# Substitutions in an antibody Fv modelled against cytochrome b5

Target, cytochrome b5 from Limosilactobacillus: MAEKKFTRDELAKYNGDGEKPHYMAIDGLVYDITDAPKKGISIKELMEVVFGRSKEKDEILKKLTVVGKLAD

Starting Fv: VH: QVQLVQSGGGLVQPGGSLRVSCAASGFTSGLEIIDWVRQAPGKGFEWVGRSISYLGLSTTEYAASVRGRFTISRHTSEDLLYLELNTVKTEDTAVYFCARQEIDFPIGGPNRFRLGIWGQGTMVTVSS VL: DIQMTQSPSSVSASVGDRVIITCRASQGISSELAWYQQKPGRAPRLLIYDASRLQSGVPSRFSGRGSGTEFTLTINSLQPEDFATYYCQQYYSDSYTFGGGTKVEIK

Modelled complex:
């Protein structure tokens, strides 16, 4: 099956508002971060992974589900 | 065009407090990373801290030299970022710049970041 | 913190000269290095990022090279507007650090 591609405008809609999940683009992939705190990922850690500066980035990303790719 | 316009600053006595403001215009993305960088007179640059914001989530980071004394906060409705300098020391005397990360989101590669957009700078002088 | 050592601290040069500025990191920083130009009383201007990528609007006479611990900024055919102070900066670490600067002065 083809992976879903998200524009930046589409991605902005997945901010956790209402019943929508919270998605985040990291290194061209779109991750579902809705339950990150329940998976032991603090908001600080998550934002550091988004920034790309976390030394634990790969370990954090393993805990998250990929839901698509960022479209350019 | 994205612009960062700074205000505040001035003279403050050691142990005092002061606020510097950074107003962003020309917003273009959901991810916003703004850094504070200072330059003491006749010297190079020192990173002070940053605010990272993404779709309702945010965090701040601080250099060790200012942690516990400086606070970065954001006024969500006004696109304003504040740097509050508390318990200031003479070594905090500097021009304070805010700078916004420009970000590339390449397909199949890591995000690329750079401090491409700078405010004009705000002088803070700590003197008795 | 990652220490950034920049050399030379100053250089006297004439219009048309080639100027080479070196930046050395205290540990490997991959290619996560930027170069800035600053004129007195002004904010810095980004020239180069990712060690060798030219920022939009920057003339092609500026180029960057390097990876790991050693990086160079080259100004080919120096122009009158290039007399300024130049800084390198690593962003490999969350705690950004800058080189001490290289002042390029007219001879």
């Amino acid at each position: 099956m083809a992976e879903k591609k998200f524009t930046r405008d589409e991605l902005a809609k997945y901010n956790g508002d209402g019943e929508k999940p919270h998605y985040m683009a990291i290194d061209g992939l779109v991750y579902d971060i809705t339950d990150a705190p329940k998976k032991g990922i603090s908001i600080k850690e998550l934002m550091e992974v988004v920034f790309g500066r976390s030394k634990e980035k790969d370990e954090i990303l393993k805990k998250l589900t990929v839901v698509g790719k960022l479209a350019d | 065009q994205v612009q960062l316009v700074q205000s505040g600053g001035g003279l403050v006595q050691p142990g005092g407090s002061l606020r510097v403001s950074c107003a962003a215009s020309g917003f273009t993305s959901g991810l916003e990373i703004i850094d504070w960088v200072r330059q003491a007179p006749g010297k190079g640059f020192e990173w002070v801290g940053r605010s990272i914001s993404y779709l309702g989530l945010s965090t701040t980071e601080y250099a060790a030299s200012v942690r516990g004394r400086f606070t970065i906060s954001r006024h969500t409705s006004e696109d304003l970022l504040y740097l509050e300098l508390n318990t200031v020391k003479t070594e905090d005397t500097a021009v304070y710049f805010c700078a916004r990360q420009e970000i590339d989101f390449p397909i199949g590669g890591p995000n690329r970041f750079r401090l491409g957009i700078w405010g004009q700078g705000t002088m803070v002088t700590v003197s008795s | 913190d990652i220490q950034m050592t920049q050399s030379p601290s100053s250089v006297s040069a004439s219009v048309g000269d080639r100027v080479i500025i070196t930046c050395r990191a205290s540990q490997g920083i991959s290619s996560e290095l930027a170069w800035y130009q600053q004129k007195p009383g002004r904010a810095p201007r980004l020239l180069i990022y990712d060690a060798s990528r030219l920022q939009s609007g920057v003339p092609s006479r500026f180029s960057g090279r390097g990876s790991g611990t050693e990086f160079t900024l080259t100004i080919n055919s120096l122009q009158p507007e290039d007399f300024a102070t130049y800084y390198c900066q690593q962003y490999y670490s969350d705690s950004y650090t800058f080189g001490g600067g290289t002042k390029v002065e007219i001879k």

In the starting model, VH I33, I52, L57 and F113 covered a hydrophobic patch formed by target helix residues I43, M47 and F51, while VH I107 lay against target D72. VL E32, Y91 and D94 surrounded the target loop residue R53.

Every structure and effect on binding described here was computed, not measured. Numbering is sequential along each chain. Binder residues are marked VH or VL, and unmarked residues are the target's. Each mutant was compared with the parent sequence, the best design up to that point.

## VH L31->Q/I52->E/Y54->R

VH I52 rested on M47 and F51, VH Y54 grazed H22, and VH L31 had no lasting contact. The predicted effect was a sharp reduction in binding. The mutant could not be placed reliably, so no contacts explained the loss. Acidic and basic side chains together may have suited this nonpolar patch poorly.

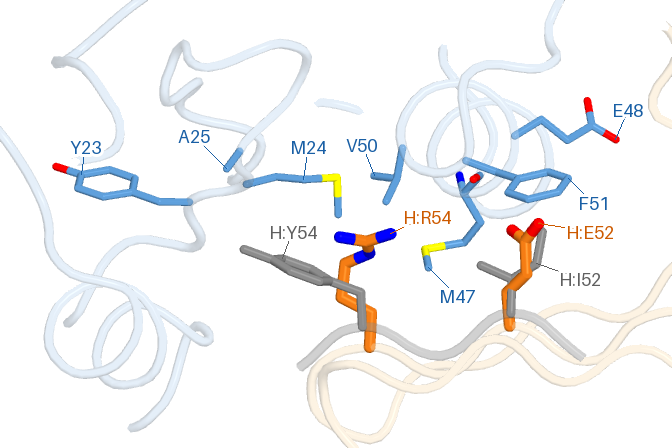
VH Y54->R and I52->E laid onto the parent's pose near target M24, M47 and F51, with old side chains gray, new ones orange and target residues blue. Throughout, dashed lines are the polar contacts of just the one model drawn; only those that persist from model to model count as bonds in the text.

## VH L31->D/I52->R/L55->N/F105->E

VH L31 was free and VH I52 covered M47 and F51; VH L55 brushed H22, and VH F105 brushed R8 and L70. Against the target, this mutant was predicted to outperform the parent sequence, and it became the new parent.

The Fv settled differently. VH N55 hydrogen-bonded to the backbone of L11, Y14 and Y23, which leucine's side chain cannot do. VH R52 still covered M47 and F51, presumably with its aliphatic stem, while VH D31 grazed F51 and VH E105 was free. VH Y54 gained V50, F51 and a hydrogen bond to the A25 backbone, although VH I107 left D72 and VH F113 left F51. The new polar anchoring plausibly helped, but no substitution was isolated.

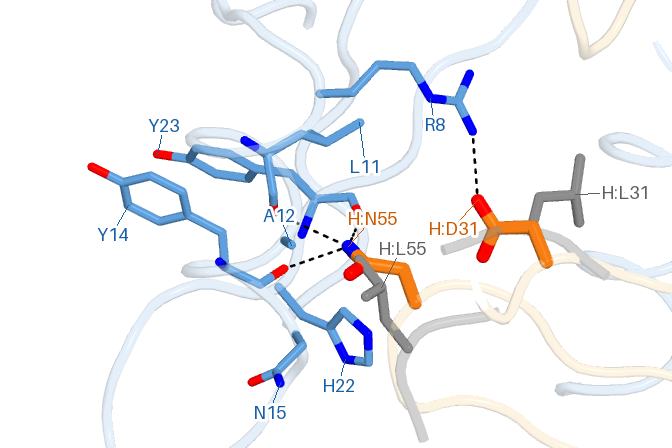
VH L55->N and L31->D with target R8, L11, Y14, N15, H22 and Y23.

## VH L57->W/I103->E and VL D94->Y

VH L57 sat among H22, I43, L46 and M47, VH I103 touched F51, and VL D94 formed a salt bridge with R53 close to the like-charged E48. These substitutions severely undermined the modelled interaction, leaving no dependable pose. Crowding by tryptophan, a carboxylate beside F51 and removal of the salt bridge were all possible causes.

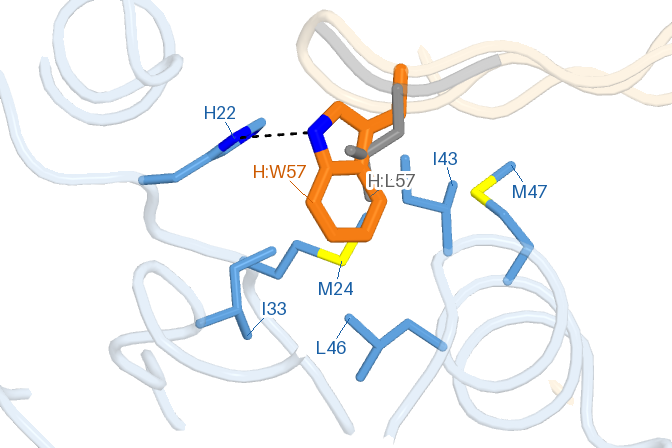
VH L57->W with target H22, M24, I43, L46 and M47.

## VH I107->P

VH I107 touched A25 and V50 and shared a backbone hydrogen bond with D27. According to the prediction, proline made the binder no better or worse at holding the target, and the parent was kept. Proline, which lacks an amide hydrogen, made no lasting contact, and VH G108 lost its bonds to V50 and K57. New packing of VH F113 against R53 may have compensated.

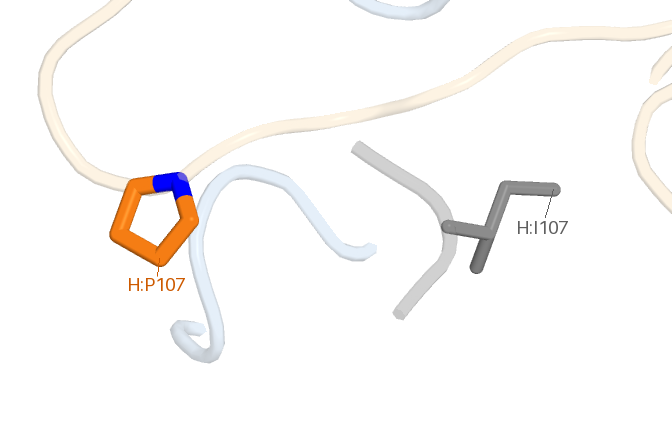
VH I107->P, with the parent laid onto the mutant's pose and no target residue near enough to draw.

## VH G108->V/G109->S and VL E32->I

The VH G108 backbone bonded to V50 and K57, VH G109 skimmed D27, G52 and K57, and VL E32 paired with R53. The mutant's predicted affinity sank far below the parent's, and its placement was uncertain. The tip of CDR-H3 may have needed glycine's small size and flexibility, and isoleucine could not replace the salt bridge.

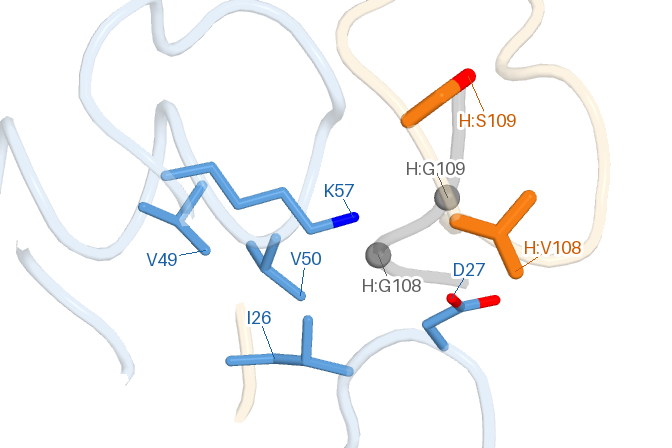
VH G108->V and G109->S laid onto the parent's pose near target D27, V50 and K57.

## VH S58->T

VH S58 lightly touched I43 and M47. After the substitution, the binder was expected to bind more tightly, and the mutant was carried forward. VH T58 itself only grazed M47, but VH T59 now rested against that methionine. In CDR-H3, the backbone bond to D27 passed from VH I107 to VH G108, which lost K57. The benefit was probably indirect, with the branched threonine perhaps steadying CDR-H2.

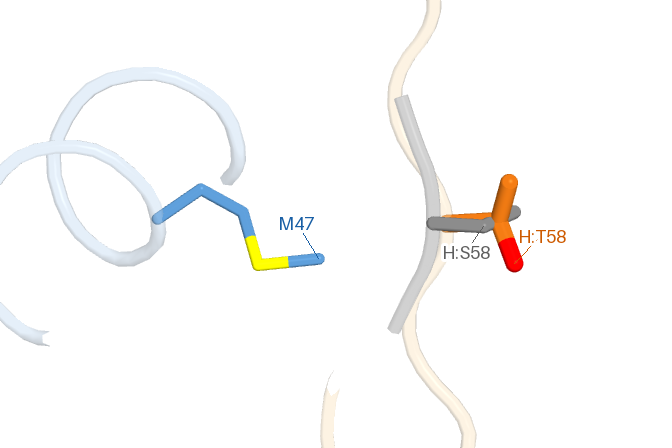
VH S58->T with target M47.

## VL Y92->D

VL Y92 lay at the edge of R53 and K55. Aspartate reduced predicted binding. Despite the basic residues nearby, it formed no persistent contact, perhaps because it was too short to reach them.

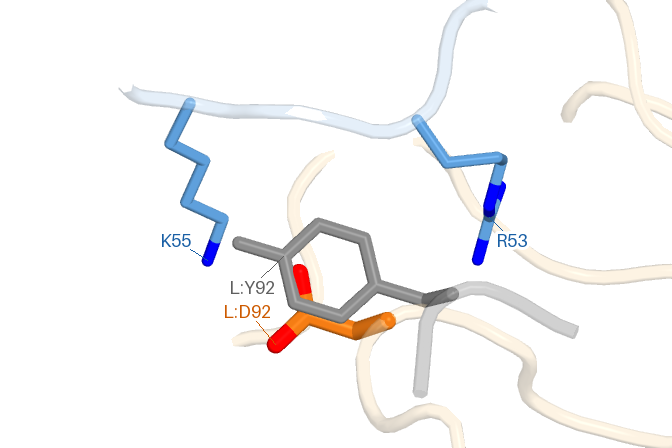
VL Y92->D with target R53 and K55.

## VH I107->P

In the current parent, VH I107 lay against F51. The mutant was computed to perform worse than the parent sequence. Proline again lost contact and VH F113 again met R53, while VH G108 lost its backbone bonds to D27 and V50. A substitution that had been neutral was now costly, possibly because the loop sat differently after VH S58->T.

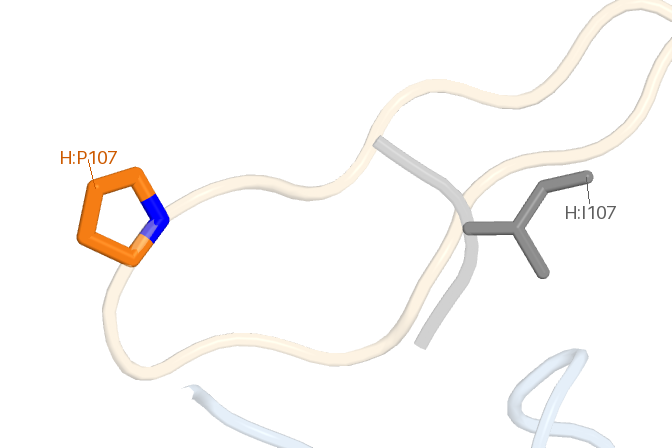
VH I107->P, with the parent superposed on the mutant's pose and no target residue within drawing range.

## VH R52->M/I107->P/R112->I and VL S31->T

VH R52 covered M47 and F51 near the like-charged R53, and VH I107 touched F51; VH R112 and VL S31 had no regular partners. These substitutions weakened the predicted interaction. VH M52 preserved the packing without the charge, but VH G108 again lost D27 and V50, and VH T59 left I43. The proline, already unfavorable alone, could have accounted for the decline.

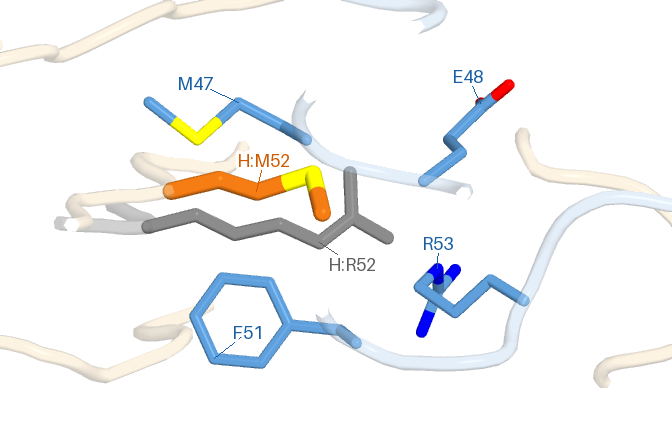
VH R52->M with target M47, E48, F51 and R53.

## VH T59->L/I107->F/G108->S and VL D94->Y

VH T59 touched I43 and M47, VH I107 touched F51, VH G108 bonded to D27 and V50, and VL D94 paired with R53. According to the prediction, the mutant was much worse at holding the target. VH L59 met K44 and M47, VH F107 lay against R8, VH S108 only brushed D27, and VH R52 left F51. VL Y94 hydrogen-bonded to E48 but gave up the salt bridge. The new contacts apparently could not replace those lost around F51 and R53.

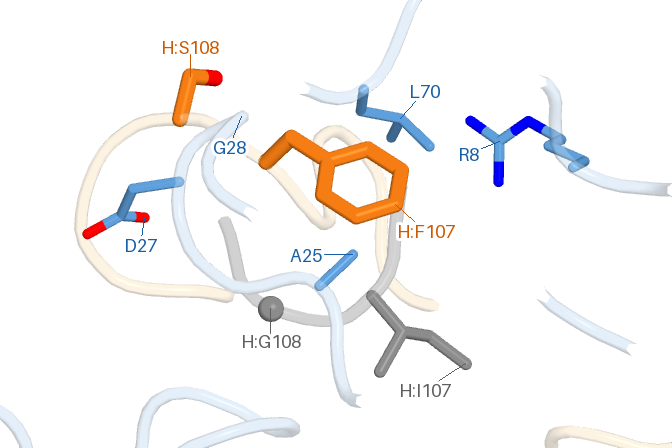
VH I107->F and G108->S near target R8, A25 and D27, with the parent laid onto the mutant's pose.

## VH I107->W/F113->Y and VL Y92->L/S93->Q

VH I107 touched F51 and VL Y92 skimmed R53 and K55, whereas VH F113 and VL S93 were unengaged. The modelled affinity fell below the parent's. VH Y113 bonded to the F51 backbone, the VL L92 backbone bonded to R53, and VL Q93 stayed free. VH W107 bonded to D27 but, like phenylalanine, lay against R8, and VH T59 lost M47. A large ring at VH 107 may have fitted poorly beside the helix.

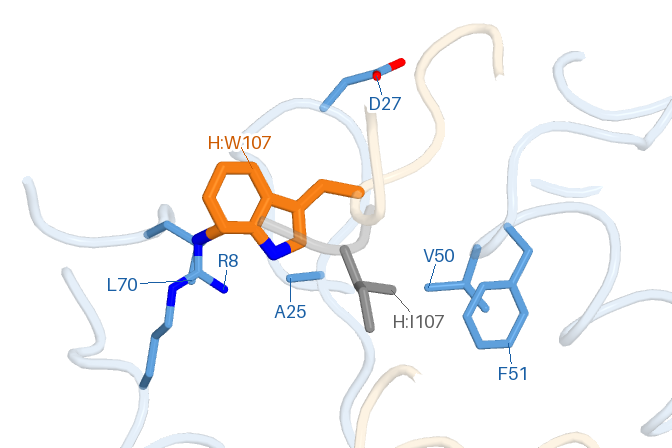
VH I107->W with target R8, A25, D27, V50 and F51.

## VH G108->F and VL Y91->Q/S93->W

The backbone of VH G108 bonded to D27 and V50, and that of VL Y91 to R53; VL S93 was free. After these substitutions, the binder was expected to bind far more loosely, and no credible pose emerged. Every replacement of VH G108 accompanied a large loss, suggesting little room there, although none was tested alone.

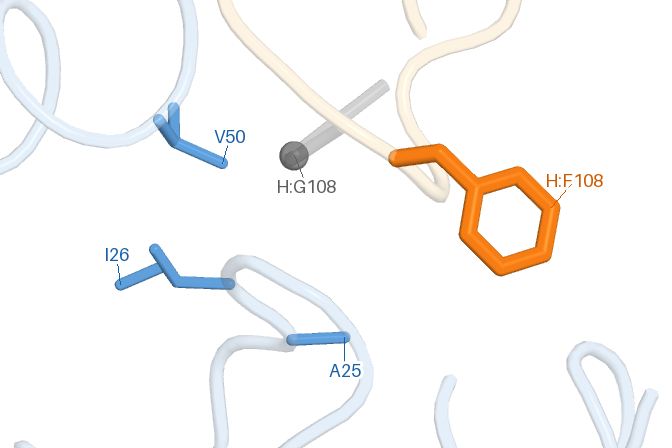
VH G108->F laid onto the parent's pose near target A25, I26 and V50.

## VH F113->R

VH F113 had no stable partner on the target. Arginine lowered predicted binding. It only skimmed F51, G52 and R53, while VH N55 lost its bond to L11 and VH G108 its bond to D27. A further positive charge beside R53 was probably unfavorable.

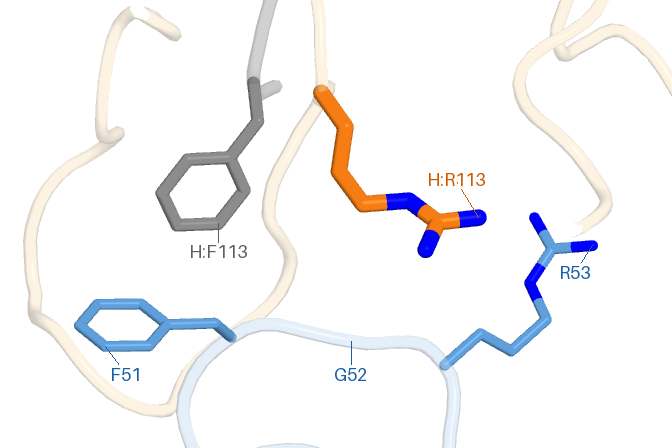
VH F113->R with target F51, G52 and R53.

## VH E32->R/P106->V and VL Y91->T/S93->L

VH E32 grazed F51, VH P106 grazed R8, the VL Y91 backbone bonded to R53, and VL S93 was free. In the model, this mutant performed worse than the parent sequence. VL T91 kept the bond and VL L93 brushed R53, but neither new VH residue engaged the target. VH I107 lost F51 and VH G108 lost D27, so removing the proline may have loosened CDR-H3.

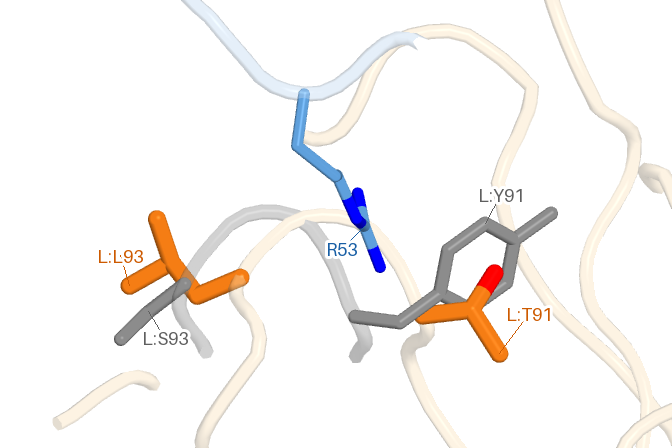
VL Y91->T and S93->L with target R53.

## VH E32->D/I107->P and VL Y92->D/S95->P

VH E32 grazed F51, VH I107 rested on it, VL Y92 skimmed R53 and K55, and VL S95 made no contact. Together, the substitutions undermined the computed interaction. The aspartates kept only marginal contacts, the prolines made none, and VH G108 again lost D27 and V50. VH I107->P and VL Y92->D had each been unfavorable alone and likely contributed.

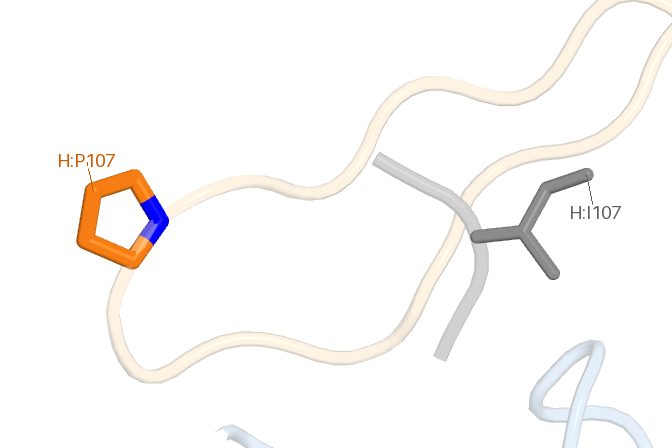
VH I107->P, shown with the parent laid onto the mutant's pose and no target residue close enough to include.

## VH E32->D/F113->H and VL Y91->S

VH E32 grazed F51, VH F113 was unengaged, and the VL Y91 backbone bonded to R53. According to the prediction, these substitutions made the binder better at holding the target, and the mutant became the parent.

VH H113 hydrogen-bonded to the F51 backbone and lay against R53, while VH D32 and VL S91 kept their predecessors' contacts. VH I107 moved from F51 to A25 and regained the D27 bond, and VH L57 reached M24. A compact, largely neutral hydrogen-bond donor plausibly suited VH 113. However, tyrosine had made similar contacts in a less favorable mutant, so histidine could not be credited alone.

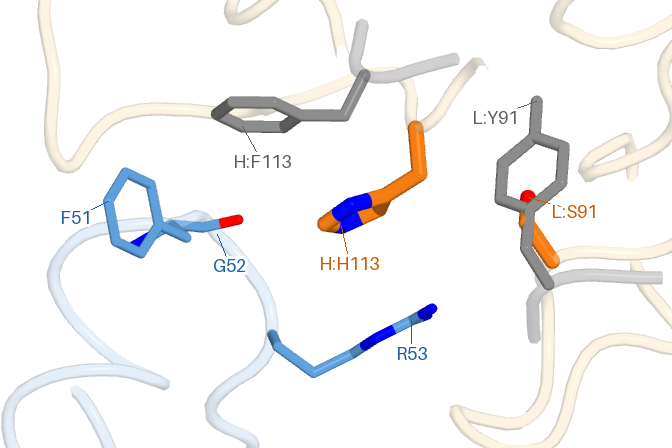
VH F113->H and VL Y91->S with target F51, G52 and R53.

## VH I33->L/P106->N and VL Y92->F/Y96->R

VH I33 touched F51, VH P106 touched D27, the VL Y92 backbone bonded to R53, and VL Y96 grazed R53. Predicted affinity dropped far below the parent's. VH L33 and VL F92 retained their contacts, but VH N106 and VL R96 had none. The Fv moved, separating VH I103 from F51 and VH L57 from M24 and bringing VH E61 near the like-charged E48. A more flexible CDR-H3 or repulsion between VL R96 and R53 may have been responsible.

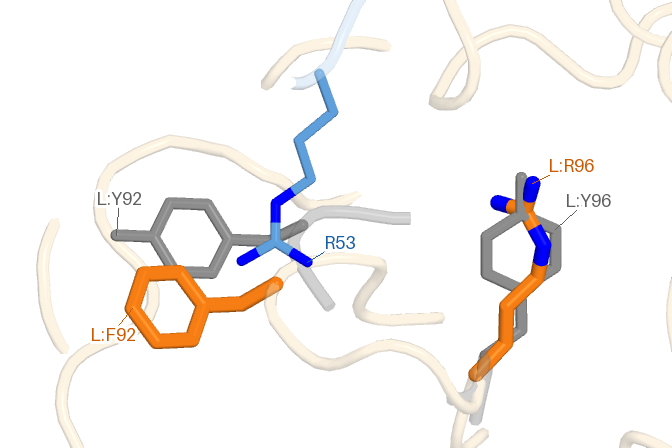
VL Y92->F and Y96->R with target R53.

## The resulting design and the target's preferences

The best design carried VH L31->D/E32->D/I52->R/L55->N/S58->T/F105->E/F113->H and VL Y91->S. It was predicted to bind far better than the starting Fv, with moderate confidence in the modelled interface.

Final Fv: VH: QVQLVQSGGGLVQPGGSLRVSCAASGFTSGDDIIDWVRQAPGKGFEWVGRSRSYNGLTTTEYAASVRGRFTISRHTSEDLLYLELNTVKTEDTAVYFCARQEIDEPIGGPNRHRLGIWGQGTMVTVSS VL: DIQMTQSPSSVSASVGDRVIITCRASQGISSELAWYQQKPGRAPRLLIYDASRLQSGVPSRFSGRGSGTEFTLTINSLQPEDFATYYCQQSYSDSYTFGGGTKVEIK

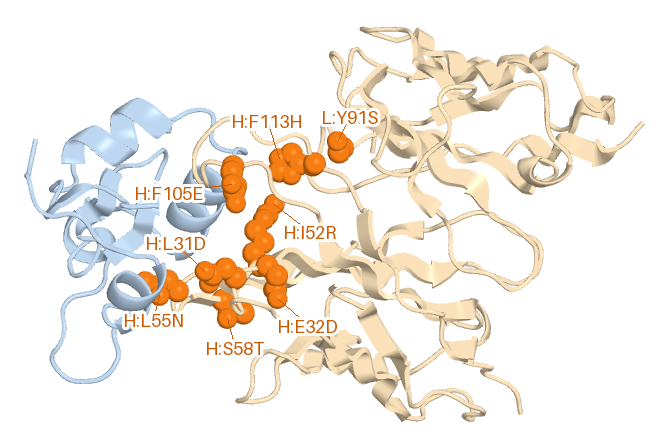
The final complex, with the target pale blue, the binder pale orange and side chains that differ from the start as orange spheres.

The predictions favored covering target I43, M47, V50 and F51 with nonpolar surface, supplied by VH I33, Y54, L57, T59, I103, I107 and the stem of VH R52. Around this patch they favored hydrogen bonds to exposed target backbone, from asparagine at VH 55, tyrosine at VH 54 and histidine at VH 113. Threonine at VH 58 gave the only gain traced to a single substitution.

CDR-H3 fared best with proline, isoleucine and glycine at VH 106 to 108, beside target D27 and V50. Target R53 was best served by acidic VL E32 and D94 and by the backbone of VL 91 and 92.

The predictions argued against proline at VH 107, arginine at VH 113 and aspartate at VL 92. Less directly, since these came only in combinations, they disfavored aromatic rings at VH 107, any side chain at VH 108 and removal of either salt bridge to R53.